The binder covers a patch of strands and neighbouring loops on a pentapeptide repeat-containing protein from Micrococcales. It is a highly charged surface, with acidic side chains set among arginines and only a little nonpolar area. All structures and outcomes here are computed, not measured, so every statement about binding is a prediction from a modelled interface.

Target sequence: MARSSSPLAPRISAPDLPTHLEDGERPRRGGDHFQLAWSEWAQTTDASHATFTECALRGVSVDHLDLTGAVLVDVDIAQLRATTITGRGSRLRRVRISGGRIGTLDLGGADVDEVELRGIRIDYLALAGSRVTDLLVSGCTIGTLDLPQATLSRIAFADSRADDVDTRAMRAKDVDLRGLEALSYLDPAALRDATLSARQVEHLAPALAAALGIRVLG

Starting binder, 94 residues: MSEELEERLRELKAKAKDVVNREMAGEPKKKAQAEAQEYARQFLEAVKSGNLNEAQKEILRFFEGEFKELFEQGAKPADIADAMTKLFLKVKKA

Structure prediction before any mutation:
């Protein structure tokens, strides 16, 4: 009897940063920022369409951060605190975000590649319509994980939880959900090609049955 | 680096970024890959044609190796464009 193969794990390289980074001046819309570090940004920061290459954010706290259309390559973000980050249409490559708290992280329509989220509380993580390749989410607590119409390849979770996961029309390949404790999936039929443990399936059985039109009583 | 060379390098970077955007919008992967590789080759030749100091020459040699590896591995356009950006920024700073 043939057995299902395990999903491929994310292939993630840590951000490639020099040992020493100079302190950056205020980020600029459309600006090129290279080998800089910041510990303080304005509460409303417009970095839309900017490029950050080999950069670090260290304990930055913002109310609103606009990263619309921004490009982040080899960026390490530690202990970020933000109420809202808008990163629609952005491109992230080899980005690590560790610790901190984010209200809304909106990466709708973004290209997310080789990204690691570690030990973060995120109230709303939006990846609607995004292309996500090689993502590892570990030690994270997420309110809503929003994945409608996302294209997902080699995604894994470890020691993480989410309250709600919206999976409508997502396309998954090598999406391993075994490390994600999720309270509910909006469209569990859309979990096609994702991986759950047997225990997770047992826990979700009423929702899966309901998605098939089966009434669950008692 | 000269203003003329910098402008040419920025133009090639922009063309590579356009390839990345078109690949995301559905252009076939092999076509997008070939286009990005061609812009990267032109980029390398442009940097090589410059009047480089010794640090810049060392950076160029390193990236010639990086591009060779990326091309052999069939790297996606975004990886190539990112390498072009890094080469540009490191040469400009050196």
């Amino acid at each position: 009897m043939a057995r299902s193969s395990s999903p491929l794990a994310p292939r993630i390289s840590a951000p490639d940063l020099p040992t020493h980074l100079e302190d950056g001046e205020r980020p600029r819309r459309g600006g090129d920022h290279f080998q800089l570090a910041w510990s303080e940004w304005a509460q409303t920061t417009d970095a839309s369409h900017a490029t950050f290459t080999e950069c670090a954010l260290r304990g930055v706290s913002v109310d609103h951060l606009d990263l619309t259309g921004a490009v982040l390559v080899d960026v390490d973000i530690a202990q970020l605190r933000a109420t809202t980050i808008t990163g629609r249409g952005s491109r992230l490559r080899r980005v690590r975000i560790s610790g901190g708290r984010i209200g809304t992280l909106d990466l709708g329509g973004a290209d997310v590649d080789e990204v690691e989220l570690r030990g973060i509380r995120i109230d709303y993580l939006a990846l609607a319509g995004s292309r996500v390749t090689d993502l590892l989410v570990s030690g994270c607590t997420i309110g809503t994980l929003d994945l409608p119409q996302a294209t997902l390849s080699r995604i894994a979770f470890a020691d993480s939880r989410a309250d709600d996961v919206d999976t409508r029309a997502m396309r998954a390949k090598d999406v391993d959900l075994r490390g994600l404790e999720a309270l509910s999936y909006l469209d569990p039929a859309a979990l096609r090609d994702a991986t759950l443990s047997a225990r997770q399936v047992e826990h979700l059985a009423p929702a899966l049955a309901a998605a098939l039109g089966i009434r669950v009583l008692g | 680096m000269s203003e003329e060379l910098e402008e040419r390098l920025r133009e090639l970077k922009a063309k590579a970024k356009d390839v990345v955007n078109r690949e995301m919008a559905g252009e076939p992967k092999k076509k997008a890959q070939a286009e990005a590789q061609e812009y990267a080759r032109q980029f390398l030749e442009a940097v090589k044609s410059g009047n480089l100091n010794e640090a810049q020459k060392e950076i160029l040699r390193f990236f010639e190796g990086e591009f060779k590896e990326l091309f052999e591995q069939g790297a996606k356009p975004a990886d190539i464009a990112d390498a072009m950006t890094k080469l540009f920024l490191k040469v400009k700073k050196a």

The binder's fourth helix supplies most of the starting contacts, running from target Arg91 and Arg93 past Glu54 to Phe34. Its first helix and the loop residue Lys76 meet target Asp111, Asp113 and Arg131. Each design mutates the running best, initially this starting binder, and is compared with it.

## Design 1: position 79

Asp79 to Phe gives a much poorer predicted binder. In helix 4, Asp79 forms a salt bridge with target Arg93, though it also lies near the like-charged Asp113. With Phe the model cannot place the binder reliably, so in this background the ring apparently fails to make up for the lost charge pair.

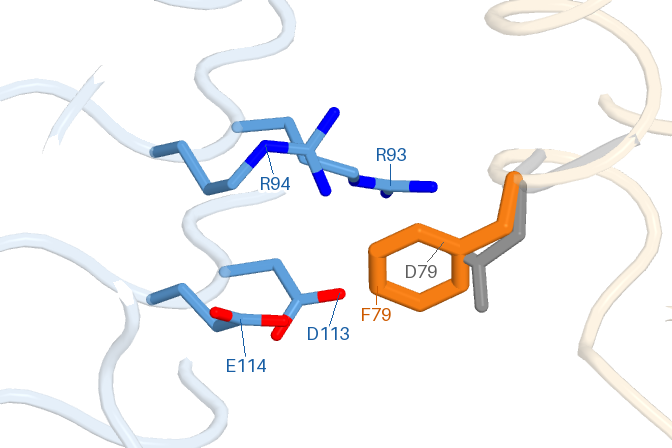
Asp79 to Phe, overlaid on the earlier pose near Arg93 and Asp113, with the old side chain gray, the new one orange and target residues blue. The close-ups each come from a single predicted structure, whose polar contacts are dashed; the text goes by what most predictions agree on, which may be fewer bonds.

## Design 2: positions 86, 89 and 90

With Lys86 to Tyr, Leu89 to Ile and Lys90 to Thr, computed binding drops sharply. Lys86 pairs with target Glu54 and Asp74, Lys90 with Glu54, and Leu89 rests against Phe34 and Thr53. No convincing complex remains. Removing both positive charges from this acidic patch is a plausible cause, though the three effects cannot be separated.

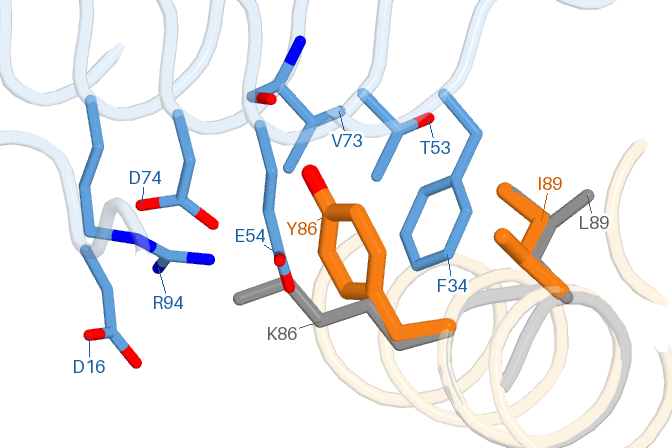
Lys86 to Tyr and Leu89 to Ile, overlaid near target Phe34, Thr53, Glu54 and Asp74.

## Design 3: positions 24, 78 and 79

Met24 to Phe, Ala78 to Ser and Asp79 to Phe together come out ahead in the prediction. In helix 1, Phe24 keeps the methionine's packing against target Asp111 and Arg131 and extends it to Gly109. Ser78 still touches target Arg91 and adds a backbone hydrogen bond to it. Phe79 trades its salt bridge for packing against target Arg93 and Asp113, while Lys86 picks up target Asp16.

Flat rings can lie well against arginine, which may suit both sites. Yet Phe79 alone was strongly unfavorable, so its effect seems to depend on the accompanying mutations. All three enter the running best.

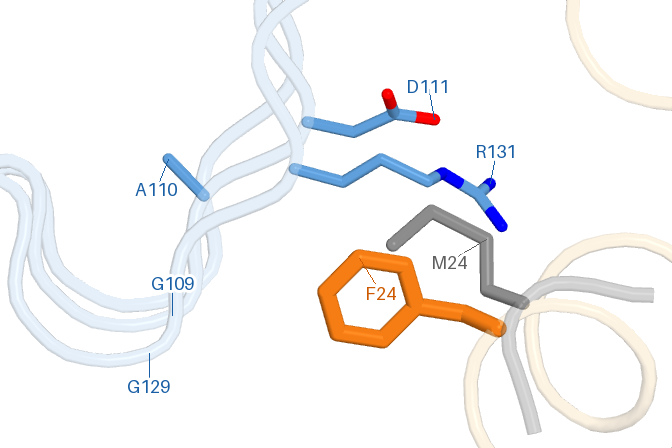
Met24 to Phe beside target Gly109, Asp111 and Arg131.

## Design 4: positions 23, 76 and 89

Predicted binding is far weaker with Glu23 to His, Lys76 to His and Leu89 to Arg. Glu23 pairs with target Arg131, and Lys76 now bridges Asp111 and Asp113. Mostly neutral histidines would replace these charges poorly, and Arg89 brings a charge to the packing site at target Phe34. Any of these could explain why the docking becomes uncertain.

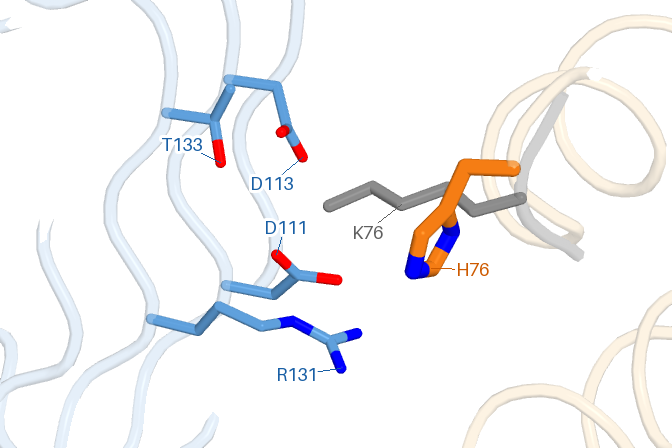
Lys76 to His, overlaid near target Asp111, Asp113 and Arg131.

## Design 5: position 90

Lys90 to Tyr is predicted to bind much more weakly. Tyrosine cannot reproduce the lysine's salt bridge to target Glu54, and the model finds no dependable binding arrangement. As a lone mutation, this suggests that the charge matters, or that a bulky ring does not fit.

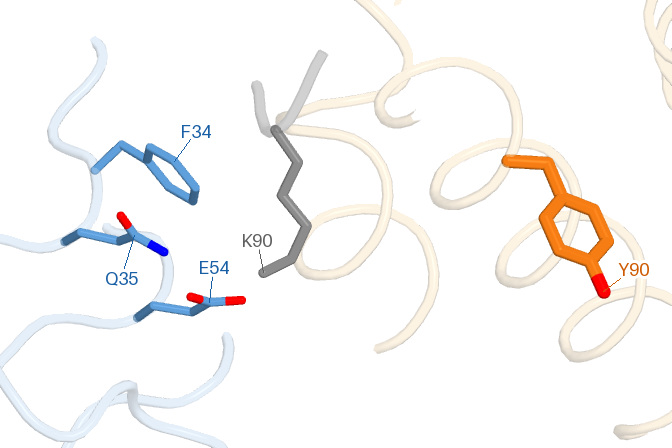
Lys90 to Tyr, overlaid near target Phe34, Gln35 and Glu54.

## Design 6: positions 23, 82 and 89

Glu23 to Met, Asp82 to Ile and Leu89 to Ala fall far behind in the prediction. The two acids pair with target Arg131 and Arg91 respectively, which nonpolar replacements cannot do, and alanine offers less surface to target Phe34 and Thr53. The binder loses its well-defined placement, with no single mutation clearly responsible.

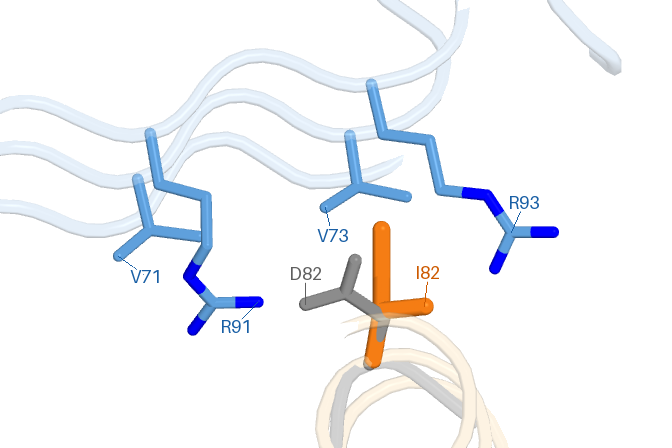
Asp82 to Ile, overlaid near target Val73, Arg91 and Arg93.

## Design 7: position 62

Phe62 to Tyr makes a much poorer predicted binder. This helix 3 residue has no stable contact with the target, so the contacts do not explain why the modelled complex becomes unreliable. The added hydroxyl might disturb the binder's own packing.

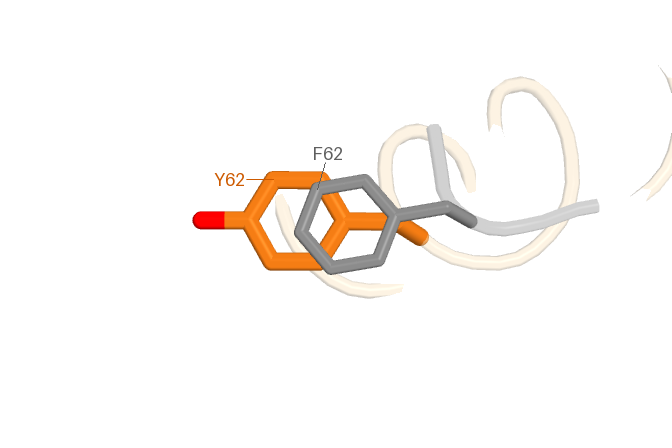
Phe62 to Tyr, with no target residue near enough to draw.

## Design 8: positions 76, 86 and 89

After Lys76 to Leu, Lys86 to Arg and Leu89 to Met, computed binding goes down steeply. Leucine cannot keep the salt bridges from Lys76 to target Asp111 and Asp113. The other two mutations preserve charge or nonpolar character but alter shapes around target Thr53. Without a trustworthy model of the complex, their shares are unknown.

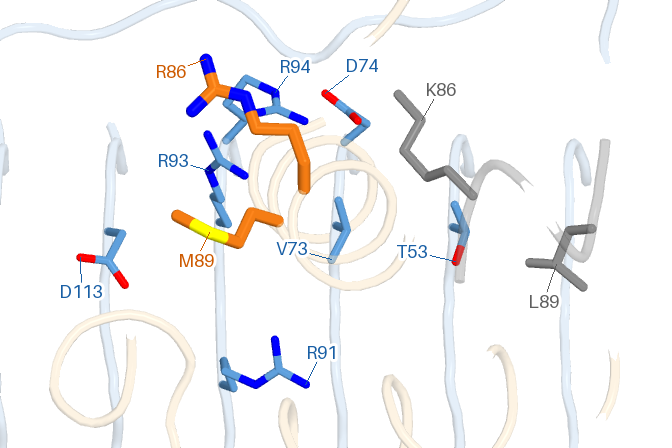
Lys86 to Arg and Leu89 to Met, overlaid near target Thr53, Val73 and Asp74.

## Design 9: positions 23, 76 and 86

The combination of Glu23 to Lys, Lys76 to Arg and Lys86 to Asn has far weaker predicted binding. Position 23 now carries the same charge as its former partner, target Arg131. Arg76 stays positive, but the short, neutral Asn86 cannot form salt bridges with target Asp16, Glu54 and Asp74. Poorer charge matching may be why no clear pose emerges.

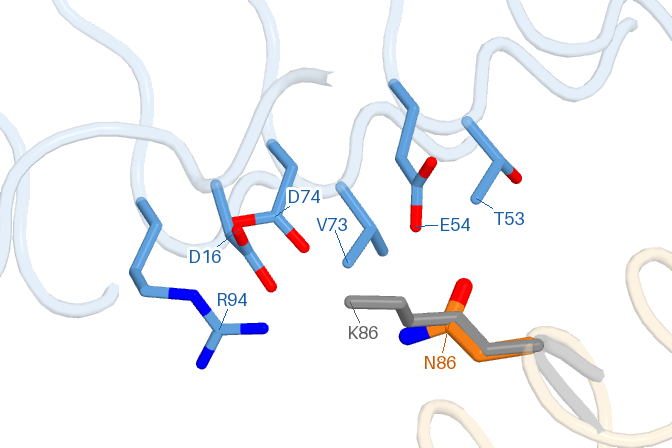
Lys86 to Asn, overlaid near target Asp16, Glu54 and Asp74.

## Design 10: positions 24, 78 and 82

Phe24 to Tyr, Ser78 to Asp and Asp82 to Glu come out far behind in the prediction. Tyr24 adds a hydroxyl where the ring meets target Gly109, Asp111 and Arg131, and the other two enlarge side chains next to target Arg91. Acids would seem to suit that arginine, yet the placement is unresolved, hinting that fit matters alongside charge.

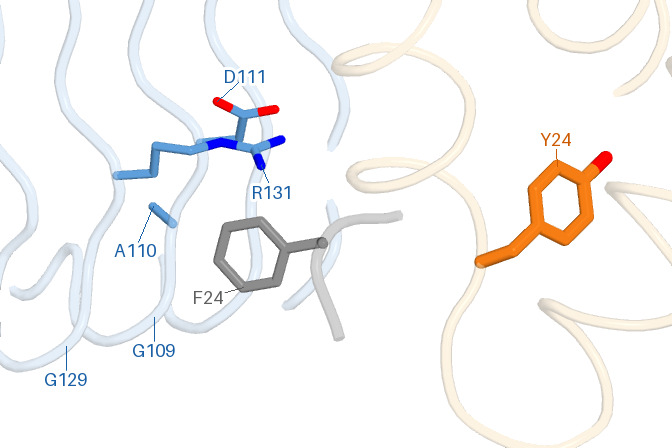
Phe24 to Tyr, overlaid near target Gly109, Asp111 and Arg131.

## Design 11: positions 78, 79 and 90

With Ser78 to Glu, Phe79 to Asp and Lys90 to Tyr, the design is predicted to bind far more weakly. The first two replace residues lying against target Arg91 and Arg93, and the third removes a partner of Glu54. The model cannot settle on a complex, but Tyr90 did that alone, so little can be concluded about the two acids.

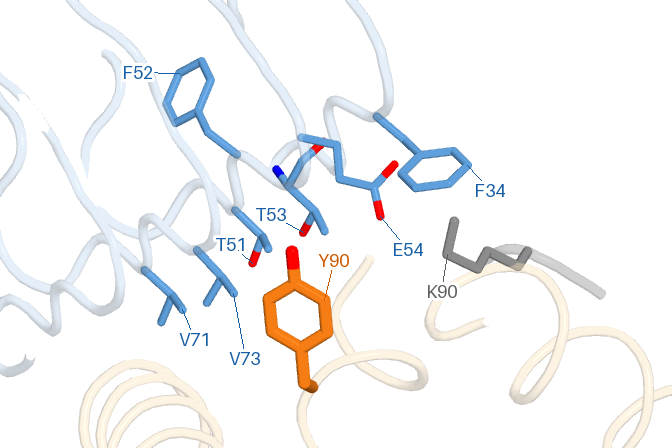
Lys90 to Tyr, overlaid near target Phe34, Thr53 and Glu54.

## Design 12: position 28

Pro28 to Asp yields a much better predicted binder. Neither side chain holds a contact with the target from this loop. Elsewhere, Asp82 gains a salt bridge to target Arg93, Lys86 loses its bridge to Asp16, and Lys29 comes near the like-charged Arg131.

These mixed shifts do not clearly account for so large a gain. Replacing the rigid proline may let the loop and adjoining helices settle more favorably. Asp28 joins the running best.

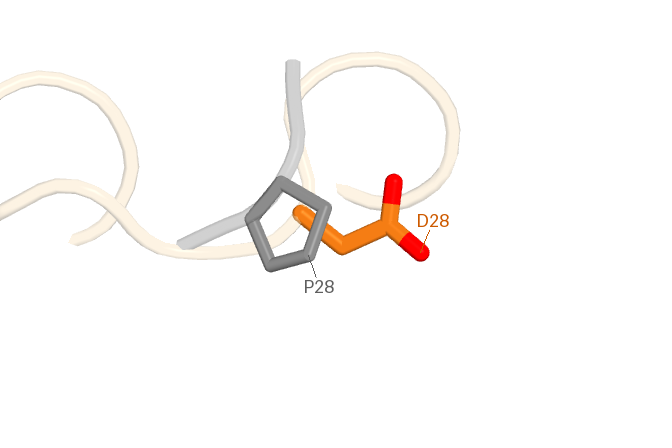
Pro28 to Asp, with no target residue within drawing range.

## Design 13: positions 24, 60 and 89

Computed binding goes down with Phe24 to Arg, Leu60 to Tyr and Leu89 to Lys. Arg24 gives up the ring's packing across target Gly109, Ala110, Asp111 and Arg131. It pairs with Asp111 and hydrogen-bonds to the Gly89 backbone, but sits near the positive Arg131. Lys89 keeps target Phe34 and gains a salt bridge to Asp32 while losing Thr53. Position 60, in helix 3, stays off the interface.

Lys86 also regains target Asp16, and Lys76 loses Asp111. On balance, the new polar contacts do not seem to repay what is lost.

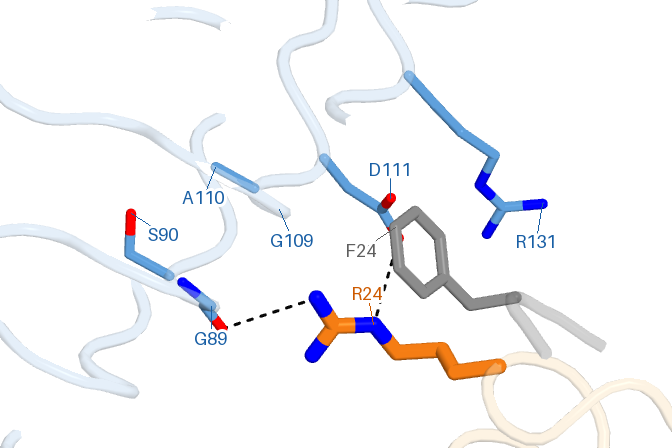
Phe24 to Arg beside target Gly89, Asp111 and Arg131.

## Design 14: position 24

Phe24 to Ala is a poorer predicted binder. The ring covers target Gly109, Ala110, Asp111 and Arg131, whereas alanine keeps no lasting contact with them. This single mutation supports a real contribution from the ring in the model, although the binder still docks without it.

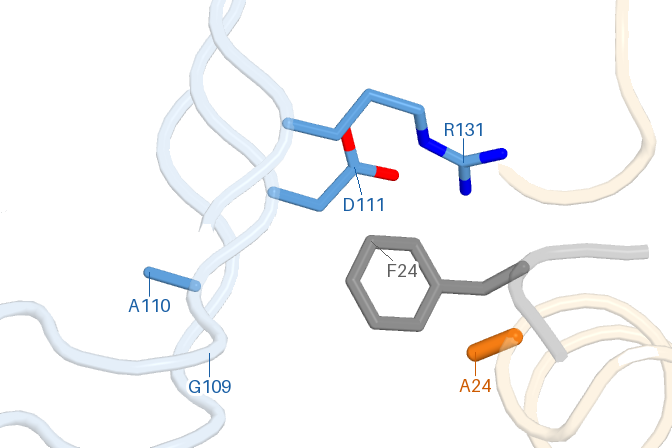
Phe24 to Ala beside target Gly109, Ala110, Asp111 and Arg131.

## Design 15: position 86

Lys86 to Arg leaves predicted binding much weaker. The lysine lies against target Thr53 and pairs with Glu54 and Asp74, close to Arg94. Arginine retains the charge, yet no credible pose results. Its broader head may fit badly between the acids or crowd target Arg94. This mutation could also suffice to explain design 8.

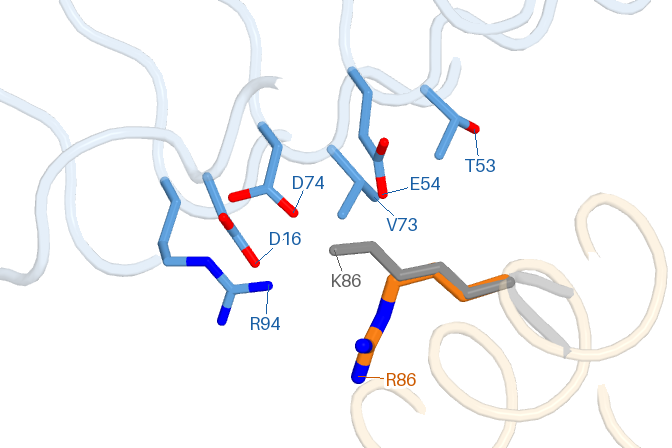
Lys86 to Arg, overlaid near target Glu54, Asp74 and Arg94.

## Design 16: positions 76, 85 and 93

Lys76 to Asn, Thr85 to Tyr and Lys93 to Ser produce a far poorer predicted binder. Asn76 lacks the charge that pairs with target Asp111 and Asp113. Tyr85 adds bulk where threonine only grazes target Thr53, and Ser93 is probably too short to copy the lysine's packing on target Phe34 and hydrogen bond to Gln35. Which of these unsettles the docking is unclear.

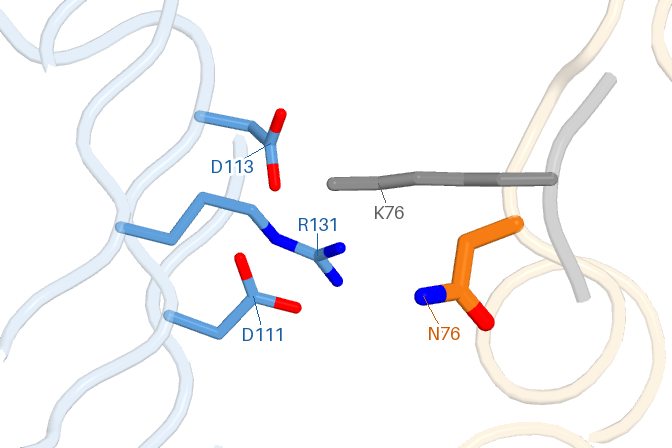
Lys76 to Asn, overlaid near target Asp111, Asp113 and Arg131.

## Design 17: position 29

With Lys29 to Pro, computed binding is essentially unchanged. The helix 2 lysine sits near the like-charged target Arg131, while proline makes no persistent contact. That repulsion may be minor, or its relief offset by a backbone cost. The running best keeps Lys29.

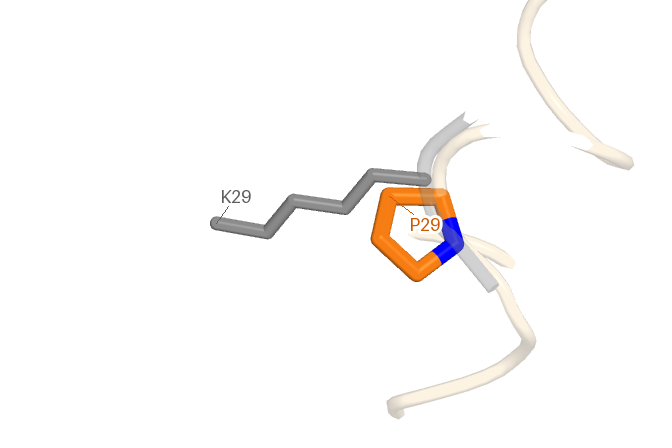
Lys29 to Pro, with no target residue close enough to show.

## Design 18: positions 24, 85 and 89

Phe24 to Leu, Thr85 to Ser and Leu89 to Arg land far behind in the prediction. Leu24 removes the flat ring from target Arg131, Ser85 trims a marginal contact with Thr53, and Arg89 replaces the nonpolar partner of Phe34. The binding mode becomes uncertain. Since even Ala24 retained a pose, the helix 4 mutations are suspects, though neither is isolated.

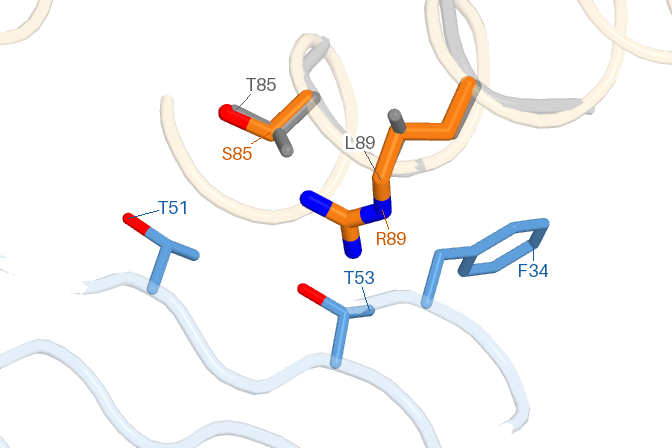
Leu89 to Arg and Thr85 to Ser, overlaid near target Phe34, Thr51 and Thr53.

## What the target wants

The best overall is design 12, which carries Met24 to Phe, Pro28 to Asp, Ala78 to Ser and Asp79 to Phe. It is predicted to bind far more tightly than the starting binder, with a confidently modelled interface.

Final binder: MSEELEERLRELKAKAKDVVNREFAGEDKKKAQAEAQEYARQFLEAVKSGNLNEAQKEILRFFEGEFKELFEQGAKPSFIADAMTKLFLKVKKA

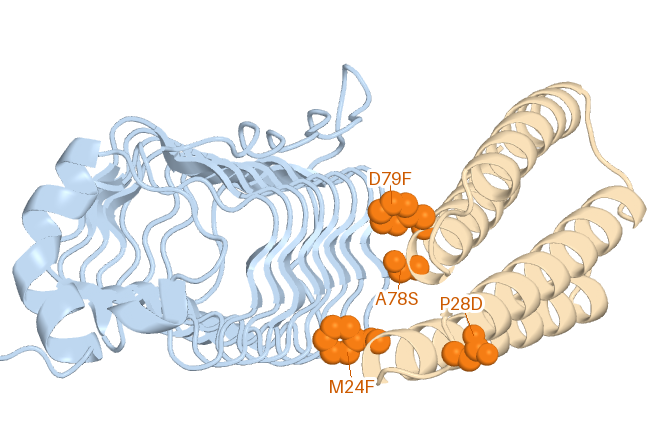
The final complex, with the target pale blue, the binder pale orange and side chains that differ from the start as orange spheres.

The predictions favor a helix 4 whose charges complement the target's: Lys86 and Lys90 at target Glu54, with Lys86 also reaching Asp74, and Asp82 at Arg91 and Arg93. Beside it, Glu23 pairs with target Arg131 and Lys76 with Asp111 and Asp113, while Leu89 and Lys93 lie against Phe34. Single mutations support the lysines at 86 and 90; the other preferences here rest on contacts and combined mutations.

The predictions also favor an aromatic ring at 24, spread over target Gly109 to Asp111 and Arg131. Phe79 suits target Arg93 and Asp113 when accompanied by Phe24 and the small Ser78, but is unfavorable alone. Away from the interface, Asp is preferred to Pro at 28.

What the predictions disfavor is stripping out paired charges, trading packing for new salt bridges, and assuming that similar residues are interchangeable: both Arg for Lys86 and Tyr for Phe62 sharply lower computed binding.